# Designing a minibinder against a Weeksellaceae histidine phosphatase family protein

The target was a histidine phosphatase family protein from Weeksellaceae.

Target sequence: MKKLLFTFVLLLSCLFLQAQTTQVYIVRHAEKDLSDKGNPNPNLSETGKQRAGKLLTELKKIKFSAAYSTPFNRTQQTIEPIALFNKIEITNYDPRNIKSLVEEILSKYSGKNVIIVGHSNTVLETLEAFGAKKPFDTIAEDDYANLFHLTIEKDKATLQSSRY

Starting binder sequence: MLSDEELDALFREALRSVPSAGKVFDNWAVKTYREEVAERAAAGESLSSLRELAEEFLAFREEYLRDADHYR

A model of the two together, with the target as the first chain:
């Protein structure tokens, strides 16, 4: 009786550990409008708006608890469709302090689904800050299609890299 | 030391001297620099004059907006 109960409790504990994985999706912002070179904070281009819609279509079966963006129009607008669909507000983060972003997510959203939008020169650093190896050294200036998916379990991060 | 409200007012007045970068960005810049000033004060730094704080805020904001090589 006690050995069977102990075994059952251990099995339930293993299931709880497996169920307490944090899912983090990380993307670069979509294509920005380049028609006004004097605009320091451009909106998405029409191509970029179509990409933001494609991102929603790709991820709409996921229930997001949080959406994080840097405070630029291009990053905000890339995940705005997802934020509206999930009825969540976008939380701003400082791209110069990726460590604080990671700590906040791991503290507040353990076992939940989170999306982060960043930049071609910050998203790979963000993967490393979660404890994953970078899949490549750089993201090309014209490459907007990487979808990074981290599964996080007790500070161990497993990366699945795909395209959308 | 200036309150959060006084720092916000100072930085929002400074924003009147430059073109808007959009509501989300400008609100974030005000809040972020206010928090940075508070952290510097808590670390024992002597605070600049009000004029200098406003100028430092605008330089902080402009750096984020104009560094095309930094946030791609």
């Amino acid at each position: 009786m006690k050995k069977l109960l102990f075994t059952f409790v251990l099995l339930l504990s293993c299931l709880f550990l497996q169920a307490q994985t944090t899912q983090v999706y990380i993307v670069r912002h979509a294509e920005k409008d380049l028609s006004d070179k004097g605009n320091p904070n451009p909106n998405l281009s029409e191509t970029g708006k179509q990409r933001a819609g494609k991102l929603l279509t790709e991820l709409k079966k996921i229930k997001f608890s949080a959406a994080y963006s840097t405070p630029f129009n291009r990053t905000q607008q890339t995940i705005e469709p997802i934020a509206l669909f999930n009825k969540i507000e976008i939380t701003n983060y400082d791209p110069r302090n990726i460590k604080s972003l990671v700590e906040e997510i791991l503290s507040k959203y353990s076992g939940k689904n989170v999306i982060i939008v960043g930049h071609s020169n910050t998203v790979l650093e963000t993967l490393e800050a979660f404890g994953a190896k970078k899949p490549f050294d750089t993201i090309a200036e014209d490459d907007y299609a990487n979808l990074f998916h981290l599964t996080i379990e007790k500070d161990k991060a497993t990366l699945q890299s795909s395209r959308y | 030391m200036l309150s959060d409200e006084e720092l916000d007012a100072l930085f929002r007045e400074a924003l009147r001297s430059v073109p808007s970068a959009g509501k989300v960005f400008d609100n974030w810049a005000v809040k972020t620099y206010r928090e940075e000033v508070a952290e510097r004060a808590a670390a024992g730094e002597s605070l600049s004059s009000l004029r200098e704080l406003a100028e430092e805020f605008l330089a902080f904001r402009e750096e984020y907006l104009r560094d095309a090589d930094h946030y791609r």

All structures and binding effects described here came from a prediction model, not from laboratory measurements.

## Candidate 1

Changing the binder's tyrosine 64 and leucine 65, both in helix 3, to methionine made predicted affinity much lower. Tyr64 had rested against target Phe72, Pro95 and Arg96 and hydrogen-bonded to Asp94 and Arg96, while Leu65 had touched target Pro40. Methionine lacks tyrosine's hydroxyl, a possible cause, but the model could not place the new binder reliably.

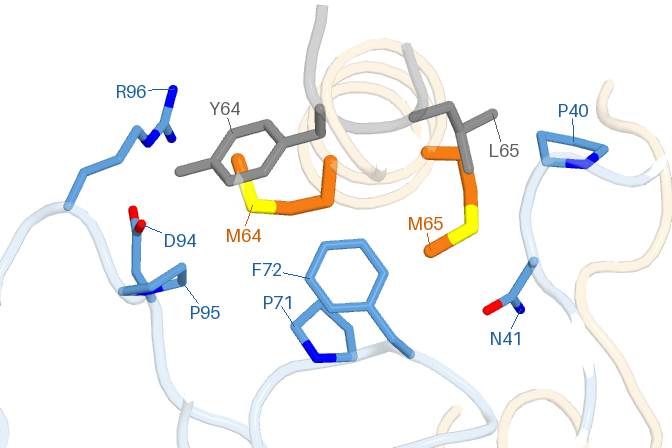
Tyrosine 64 and leucine 65 to methionine near target Pro40, Phe72 and Asp94, with old side chains gray, new ones orange and target residues blue. The close-ups each come from a single predicted structure, whose polar contacts are dashed; the text goes by what most predictions agree on, which may be fewer bonds.

## Candidate 2

Substituting phenylalanine 25 to glutamate, tyrosine 64 to tryptophan, tyrosine 71 to valine and arginine 72 to methionine ranked far worse. No dependable complex emerged. The three original aromatic residues had all contacted target Phe72, so disrupting that cluster plausibly hurt, though no single substitution could be blamed.

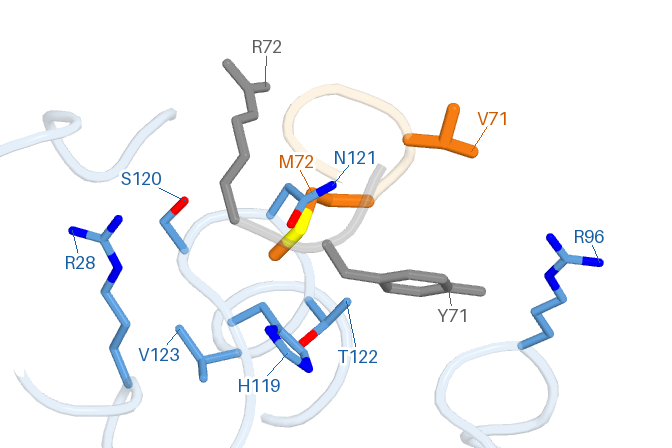
Arginine 72 to methionine and tyrosine 71 to valine, overlaid on the parent's pose near target Arg28, His119 and Thr122.

## Candidate 3

Tyrosine 64 to arginine alone left the design much less likely to bind, by the model. Its placement was uncertain. In this parent sequence, losing the ring against target Phe72 and Pro95, or adding positive charge beside target Arg96, may have been too costly.

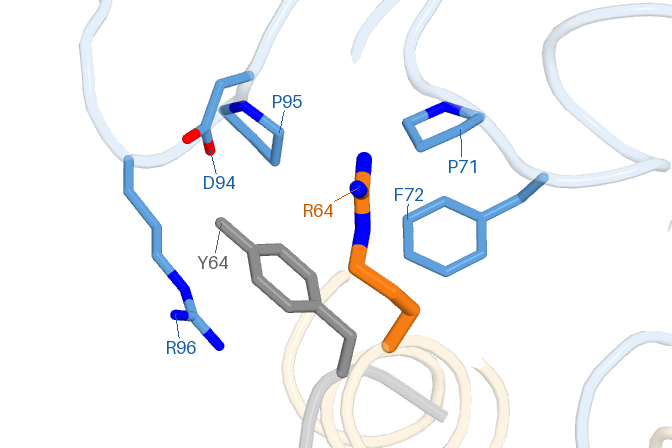
Tyrosine 64 to arginine beside target Phe72, Asp94 and Arg96.

## Candidate 4

The predicted effect of alanine 21 to serine, valine 24 to histidine, leucine 65 to tyrosine and arginine 66 to methionine was strongly negative. Ala21's backbone had bonded to target Asn41, Val24 had touched target Pro71 and Gln76, and Arg66 had lacked a steady partner. Extra bulk at positions 24 and 65 might have interfered, but there was no trustworthy pose to check.

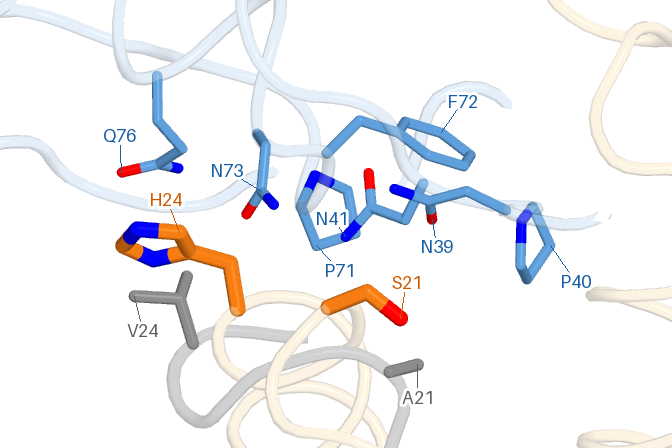
Valine 24 to histidine and alanine 21 to serine near target Asn41, Pro71 and Gln76.

## Candidate 5

Tyrosine 64 to leucine with histidine 70 to arginine underperformed in silico. The binding geometry was unresolved. Leucine could not supply Tyr64's side-chain hydrogen bonds, whereas His70 had bonded to target Asn121 through its backbone, leaving that substitution's role unclear.

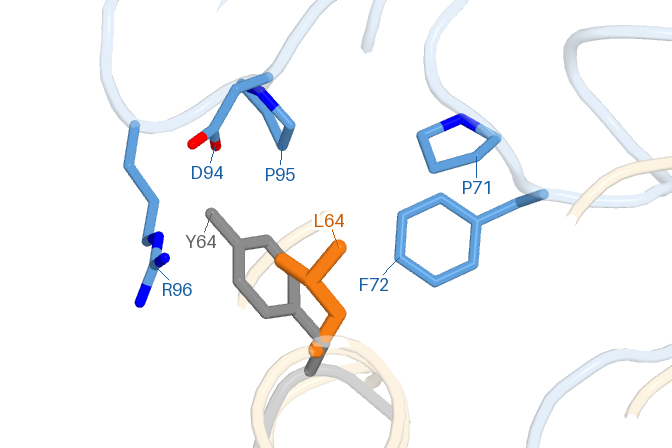
Tyrosine 64 to leucine near target Phe72, Asp94 and Pro95.

## Candidate 6

Leucine 50 to proline with alanine 68 to glycine, both in helix 3, ranked better. Position 50 made no lasting target contact either way, but Gly68 gained a backbone hydrogen bond to target Arg74. Glycine's flexibility may have permitted that approach, although the substitutions were not tested separately. Both entered the parent sequence.

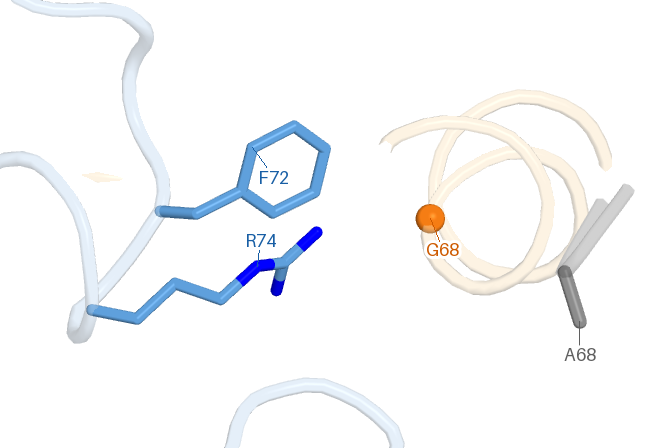
Alanine 68 to glycine near target Phe72 and Arg74, with the old binder overlaid on the new pose.

## Candidate 7

With phenylalanine 25 to serine, tyrosine 64 to tryptophan, tyrosine 71 to threonine and arginine 72 to asparagine, predicted affinity was far lower. The model found no convincing arrangement. Small polar residues probably could not replace Phe25 against target Pro71 and Phe72, or Tyr71 against target Phe72, Pro95, His119 and Thr122.

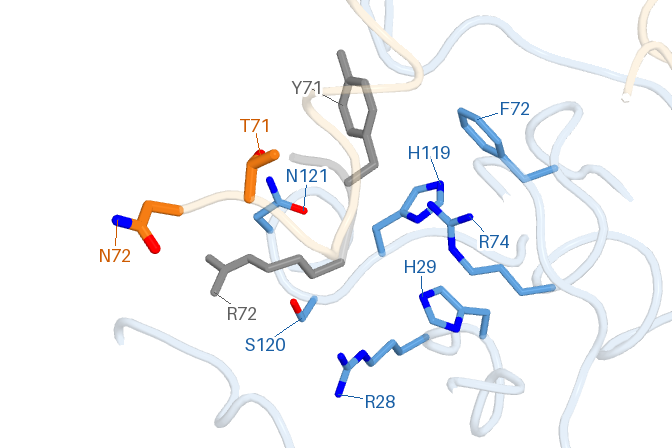
Tyrosine 71 to threonine and arginine 72 to asparagine, overlaid on the parent's pose near target Arg28, Arg74 and His119.

## Candidate 8

Tryptophan 28 to phenylalanine with tyrosine 64 to leucine left the ranking essentially unchanged. In helix 2, Phe28 kept tryptophan's contacts with target Pro71, Asn92 and Asp94 and added Tyr93. Leu64 lost the hydrogen bond to target Asp94 and only grazed that area. A gain and a loss may have cancelled, and neither substitution was kept.

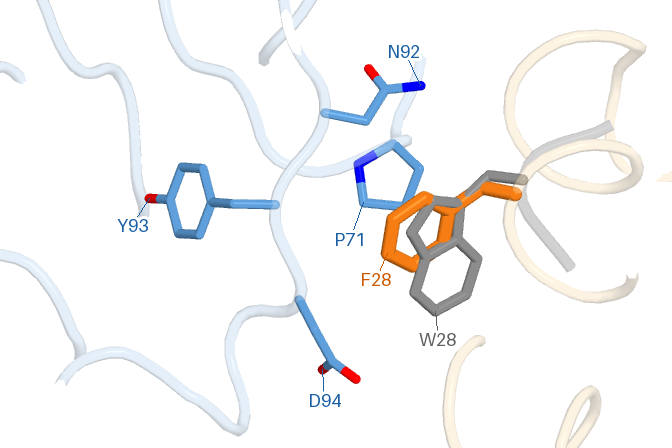
Tryptophan 28 to phenylalanine beside target Pro71, Asn92, Tyr93 and Asp94.

## Candidate 9

Valine 24 to tyrosine, in helix 2, had a negative predicted effect. Tyrosine still touched target Gln76 and added a hydrogen bond to target Glu80, but binder Arg72 lost its backbone-to-backbone bond with target Ser120. The larger residue may have shifted the binder at its tail's expense.

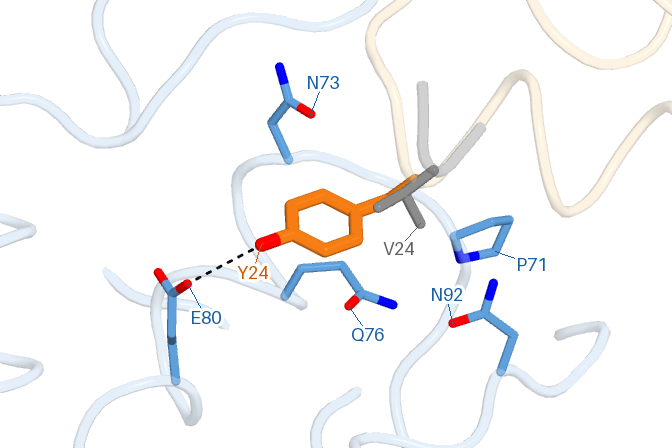
Valine 24 to tyrosine near target Gln76 and Glu80.

## Candidate 10

Combining valine 24 to serine, tyrosine 64 to glutamine, glycine 68 to glutamate and arginine 72 to valine ranked worse. Ser24 gained hydrogen bonds to target Pro71, Gln76 and Asn92, and Val72 retained most of the terminal backbone bonds. However, Gln64 merely brushed the target and Glu68 lost the bond to target Arg74, which perhaps outweighed the gains.

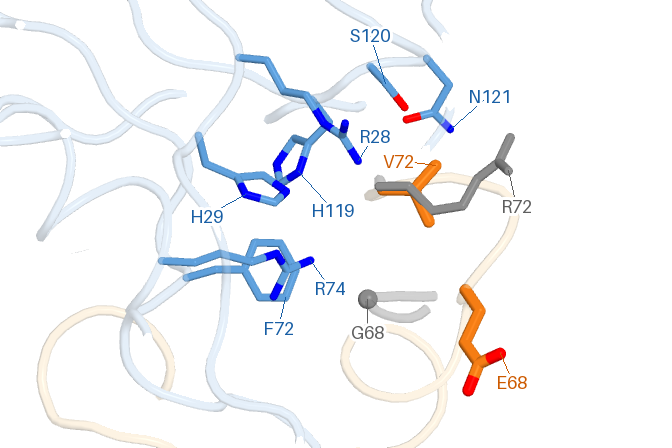
Arginine 72 to valine and glycine 68 to glutamate near target Arg28, Arg74 and Asn121.

## Candidate 11

Valine 24 to serine plus leucine 65 to tyrosine made binding less likely, by the model. Ser24 hydrogen-bonded to target Gln76, and Tyr65 reached target Asn41 as well as Pro40. As in candidate 9, local gains came with loss of the bond between the backbones of binder Arg72 and target Ser120, suggesting a less well seated tail.

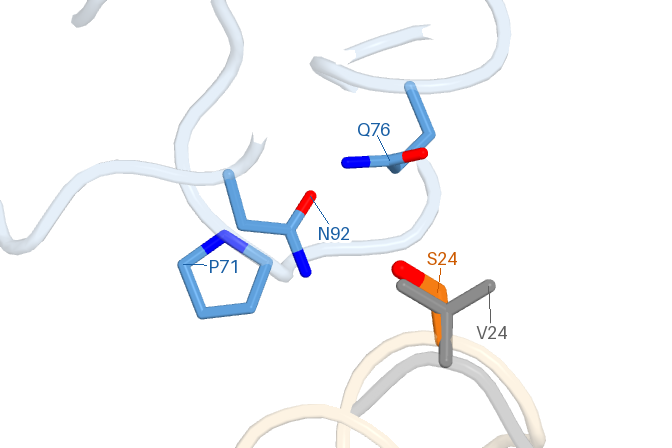
Valine 24 to serine near target Pro71, Gln76 and Asn92.

## Candidate 12

Glutamate 36 to glutamine with leucine 65 to asparagine underperformed heavily in silico. The first removed the charge behind a salt bridge from helix 2 to target Arg96, and the second put a polar amide where leucine had covered target Pro40. Either could explain why no reliable complex was modelled.

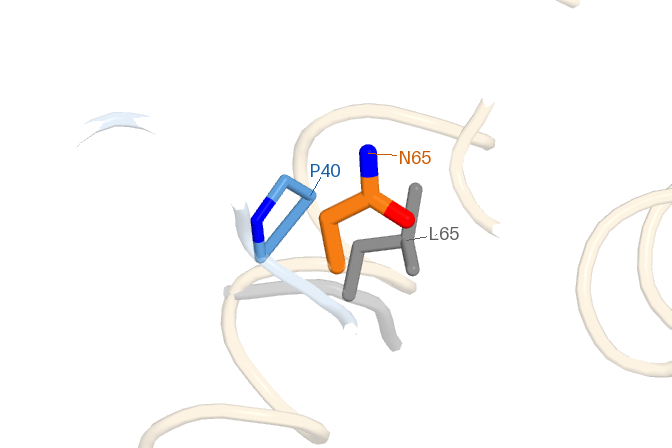
Leucine 65 to asparagine beside target Pro40.

## Candidate 13

Tyrosine 64 to arginine gave higher predicted affinity and was carried forward. The hydrogen bond to target Asp94 became a salt bridge. Arg64 lay near the like charge of target Arg96, but binder Glu63 and Asp67 now formed salt bridges with Arg96, plausibly offsetting the repulsion. Binder positions 64 and 71 both stopped packing against target Phe72.

The same substitution had ranked far worse in candidate 3. The parents differed only by Pro50 and Gly68, so its value apparently depended on one or both.

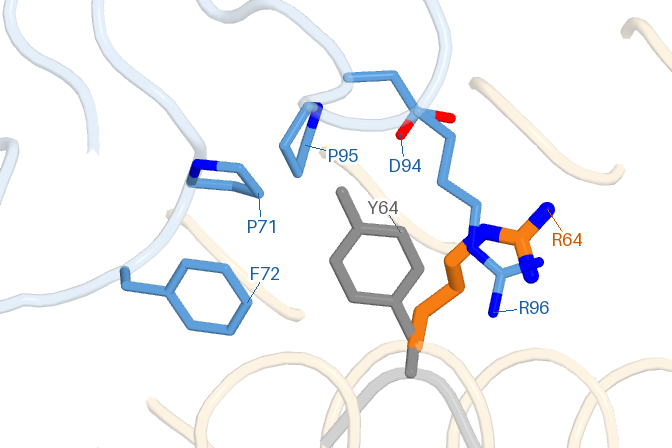
Tyrosine 64 to arginine near target Asp94, Pro95 and Arg96.

## Candidate 14

Together, valine 24 to alanine, tryptophan 28 to phenylalanine, glutamate 36 to lysine and serine 49 to threonine outperformed the parent sequence in silico. All four were kept. Ala24 still touched target Pro71 and Gln76 and gained a backbone bond to Asn92, while Phe28 stayed against target Pro71 and Asp94. The backbones of binder Phe25 and target Pro71 also bonded, suggesting that smaller side chains let helix 2 settle closer. Positions 36 and 49 had no steady target contacts before or after.

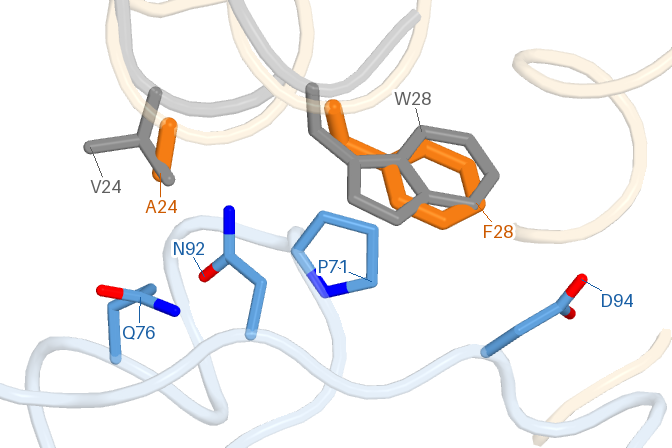
Tryptophan 28 to phenylalanine and valine 24 to alanine near target Pro71, Gln76 and Asn92.

## Candidate 15

Tyrosine 71 to glutamine, in the binder's tail, ranked far worse. Glutamine preserved contact with target Arg74, Pro95 and His119 and even added a backbone bond to His119, but lost Thr122. This patch seemed to need the broad surface of a ring more than another hydrogen bond.

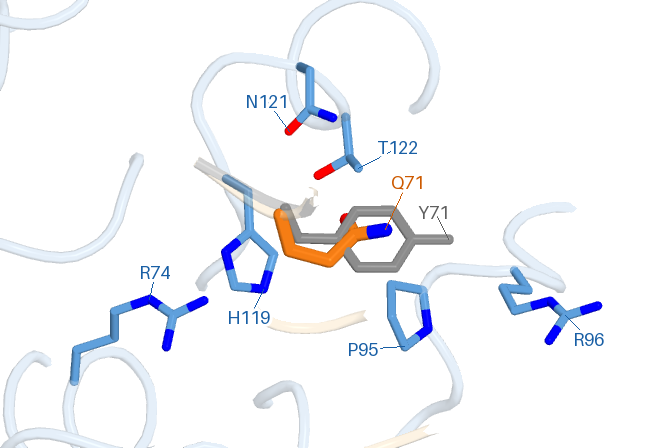
Tyrosine 71 to glutamine among target Pro95, His119 and Thr122.

## Candidate 16

Changing phenylalanine 28 back to tryptophan lowered predicted affinity. The larger ring regained target Asn92, but the salt bridges from binder Glu63 to target Arg96 and from binder Arg64 to target Asp94 disappeared. This isolated one part of candidate 14 and supported phenylalanine, perhaps because it left room for the neighbouring charged network.

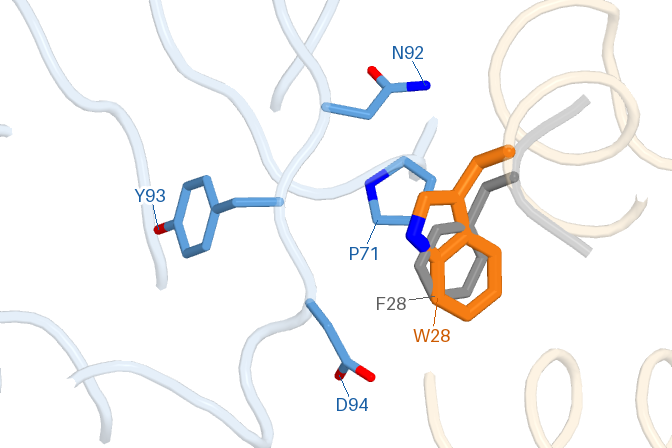
Phenylalanine 28 to tryptophan beside target Pro71, Asn92 and Asp94.

## Candidate 17

For lysine 31 to arginine, arginine 64 to tyrosine, aspartate 67 to glutamate and tyrosine 71 to phenylalanine, the predicted effect was negative. Arg31 only skimmed target Asn92, Glu67 maintained the bridge to target Arg96, and Phe71 preserved the tail's packing. The likelier cost was losing the salt bridges from binder positions 63 and 64, although Tyr64 still hydrogen-bonded to target Asp94.

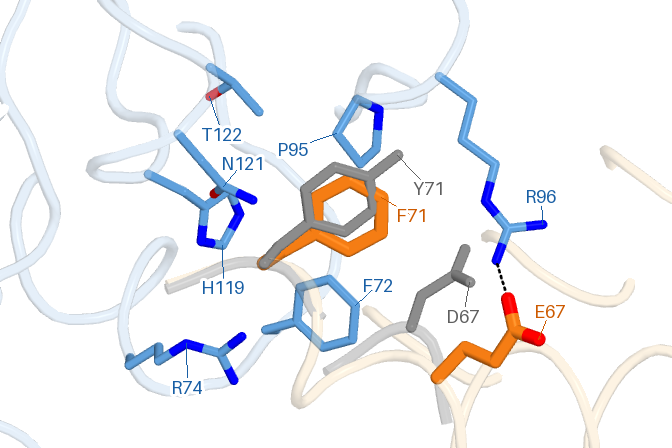
Tyrosine 71 to phenylalanine and aspartate 67 to glutamate near target Pro95, Arg96 and His119.

## Candidate 18

Phenylalanine 25 to tyrosine made the design far less likely to bind, by the model. Its contacts with target Pro71 and Phe72 persisted, while binder Glu63 lost its bridge to target Arg96. The contacts did not explain so large a drop, though burying an unpaired hydroxyl was one possibility.

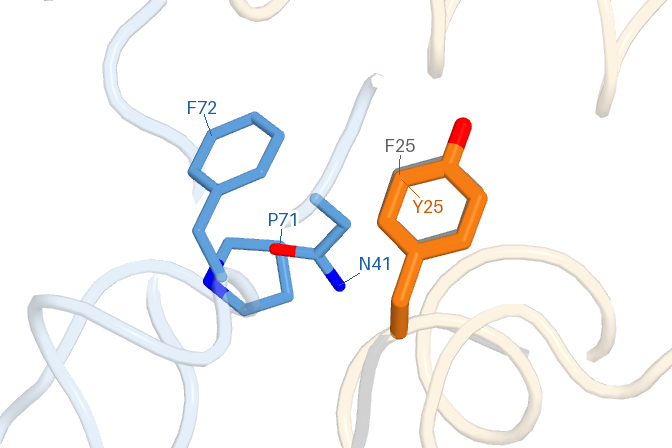
Phenylalanine 25 to tyrosine near target Asn41, Pro71 and Phe72.

## Candidate 19

Alanine 24 to glutamate, phenylalanine 28 to valine, histidine 70 to isoleucine and arginine 72 to tyrosine together ranked much worse. Glu24 scarcely reached target Gln76, Val28 lost target Asp94, and Phe25 lost its backbone bond to target Pro71, suggesting that helix 2 had loosened. The tail kept its backbone bonds, but Tyr72 could not replace arginine's salt bridge to target Glu141.

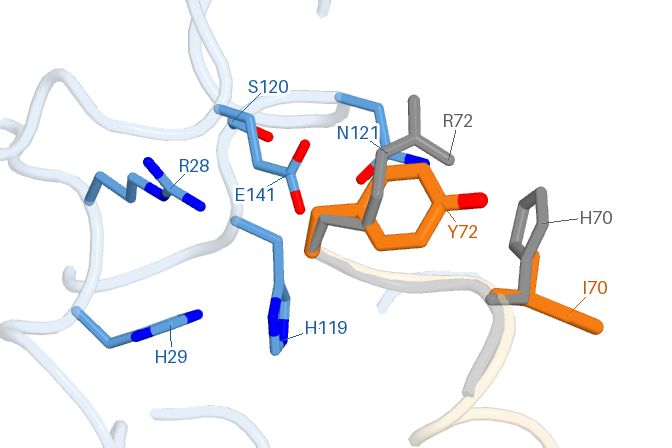
Arginine 72 to tyrosine and histidine 70 to isoleucine near target Arg28, Asn121 and Glu141.

## The final design and what the target wants

Candidate 14 was the best overall and ranked far better than the start in silico. It carried Ala24, Phe28, Lys36, Thr49, Pro50, Arg64 and Gly68.

Final binder sequence: MLSDEELDALFREALRSVPSAGKAFDNFAVKTYREKVAERAAAGESLSTPRELAEEFLAFREERLRDGDHYR

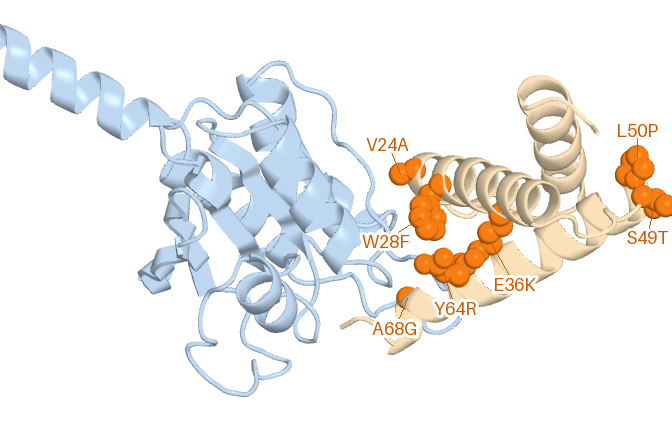
The final complex, with the target pale blue, the binder pale orange and side chains that differ from the start as orange spheres.

In binder helix 2, the predictions favored a compact nonpolar face against target Pro71: phenylalanine at 25 and 28 and, less certainly, alanine at 24. In helix 3, they favored Arg64 facing target Asp94, provided Pro50 and Gly68 were already present, with acidic residues at 63 and 67 pairing with target Arg96. Leu65 covered target Pro40, and Gly68 offered its backbone to target Arg74.

In the tail, the predictions favored an aromatic ring at binder position 71 against target Pro95, His119 and Thr122. The terminal residue bonded to target Arg28, His29, Ser120 and Asn121 through its backbone, with arginine adding a bridge to Glu141.

The clearest things to avoid, by the model, were tyrosine at binder position 24 or 25, glutamine at 71, and tryptophan at 28 in the final background. A new local contact often failed to pay when contacts elsewhere were lost.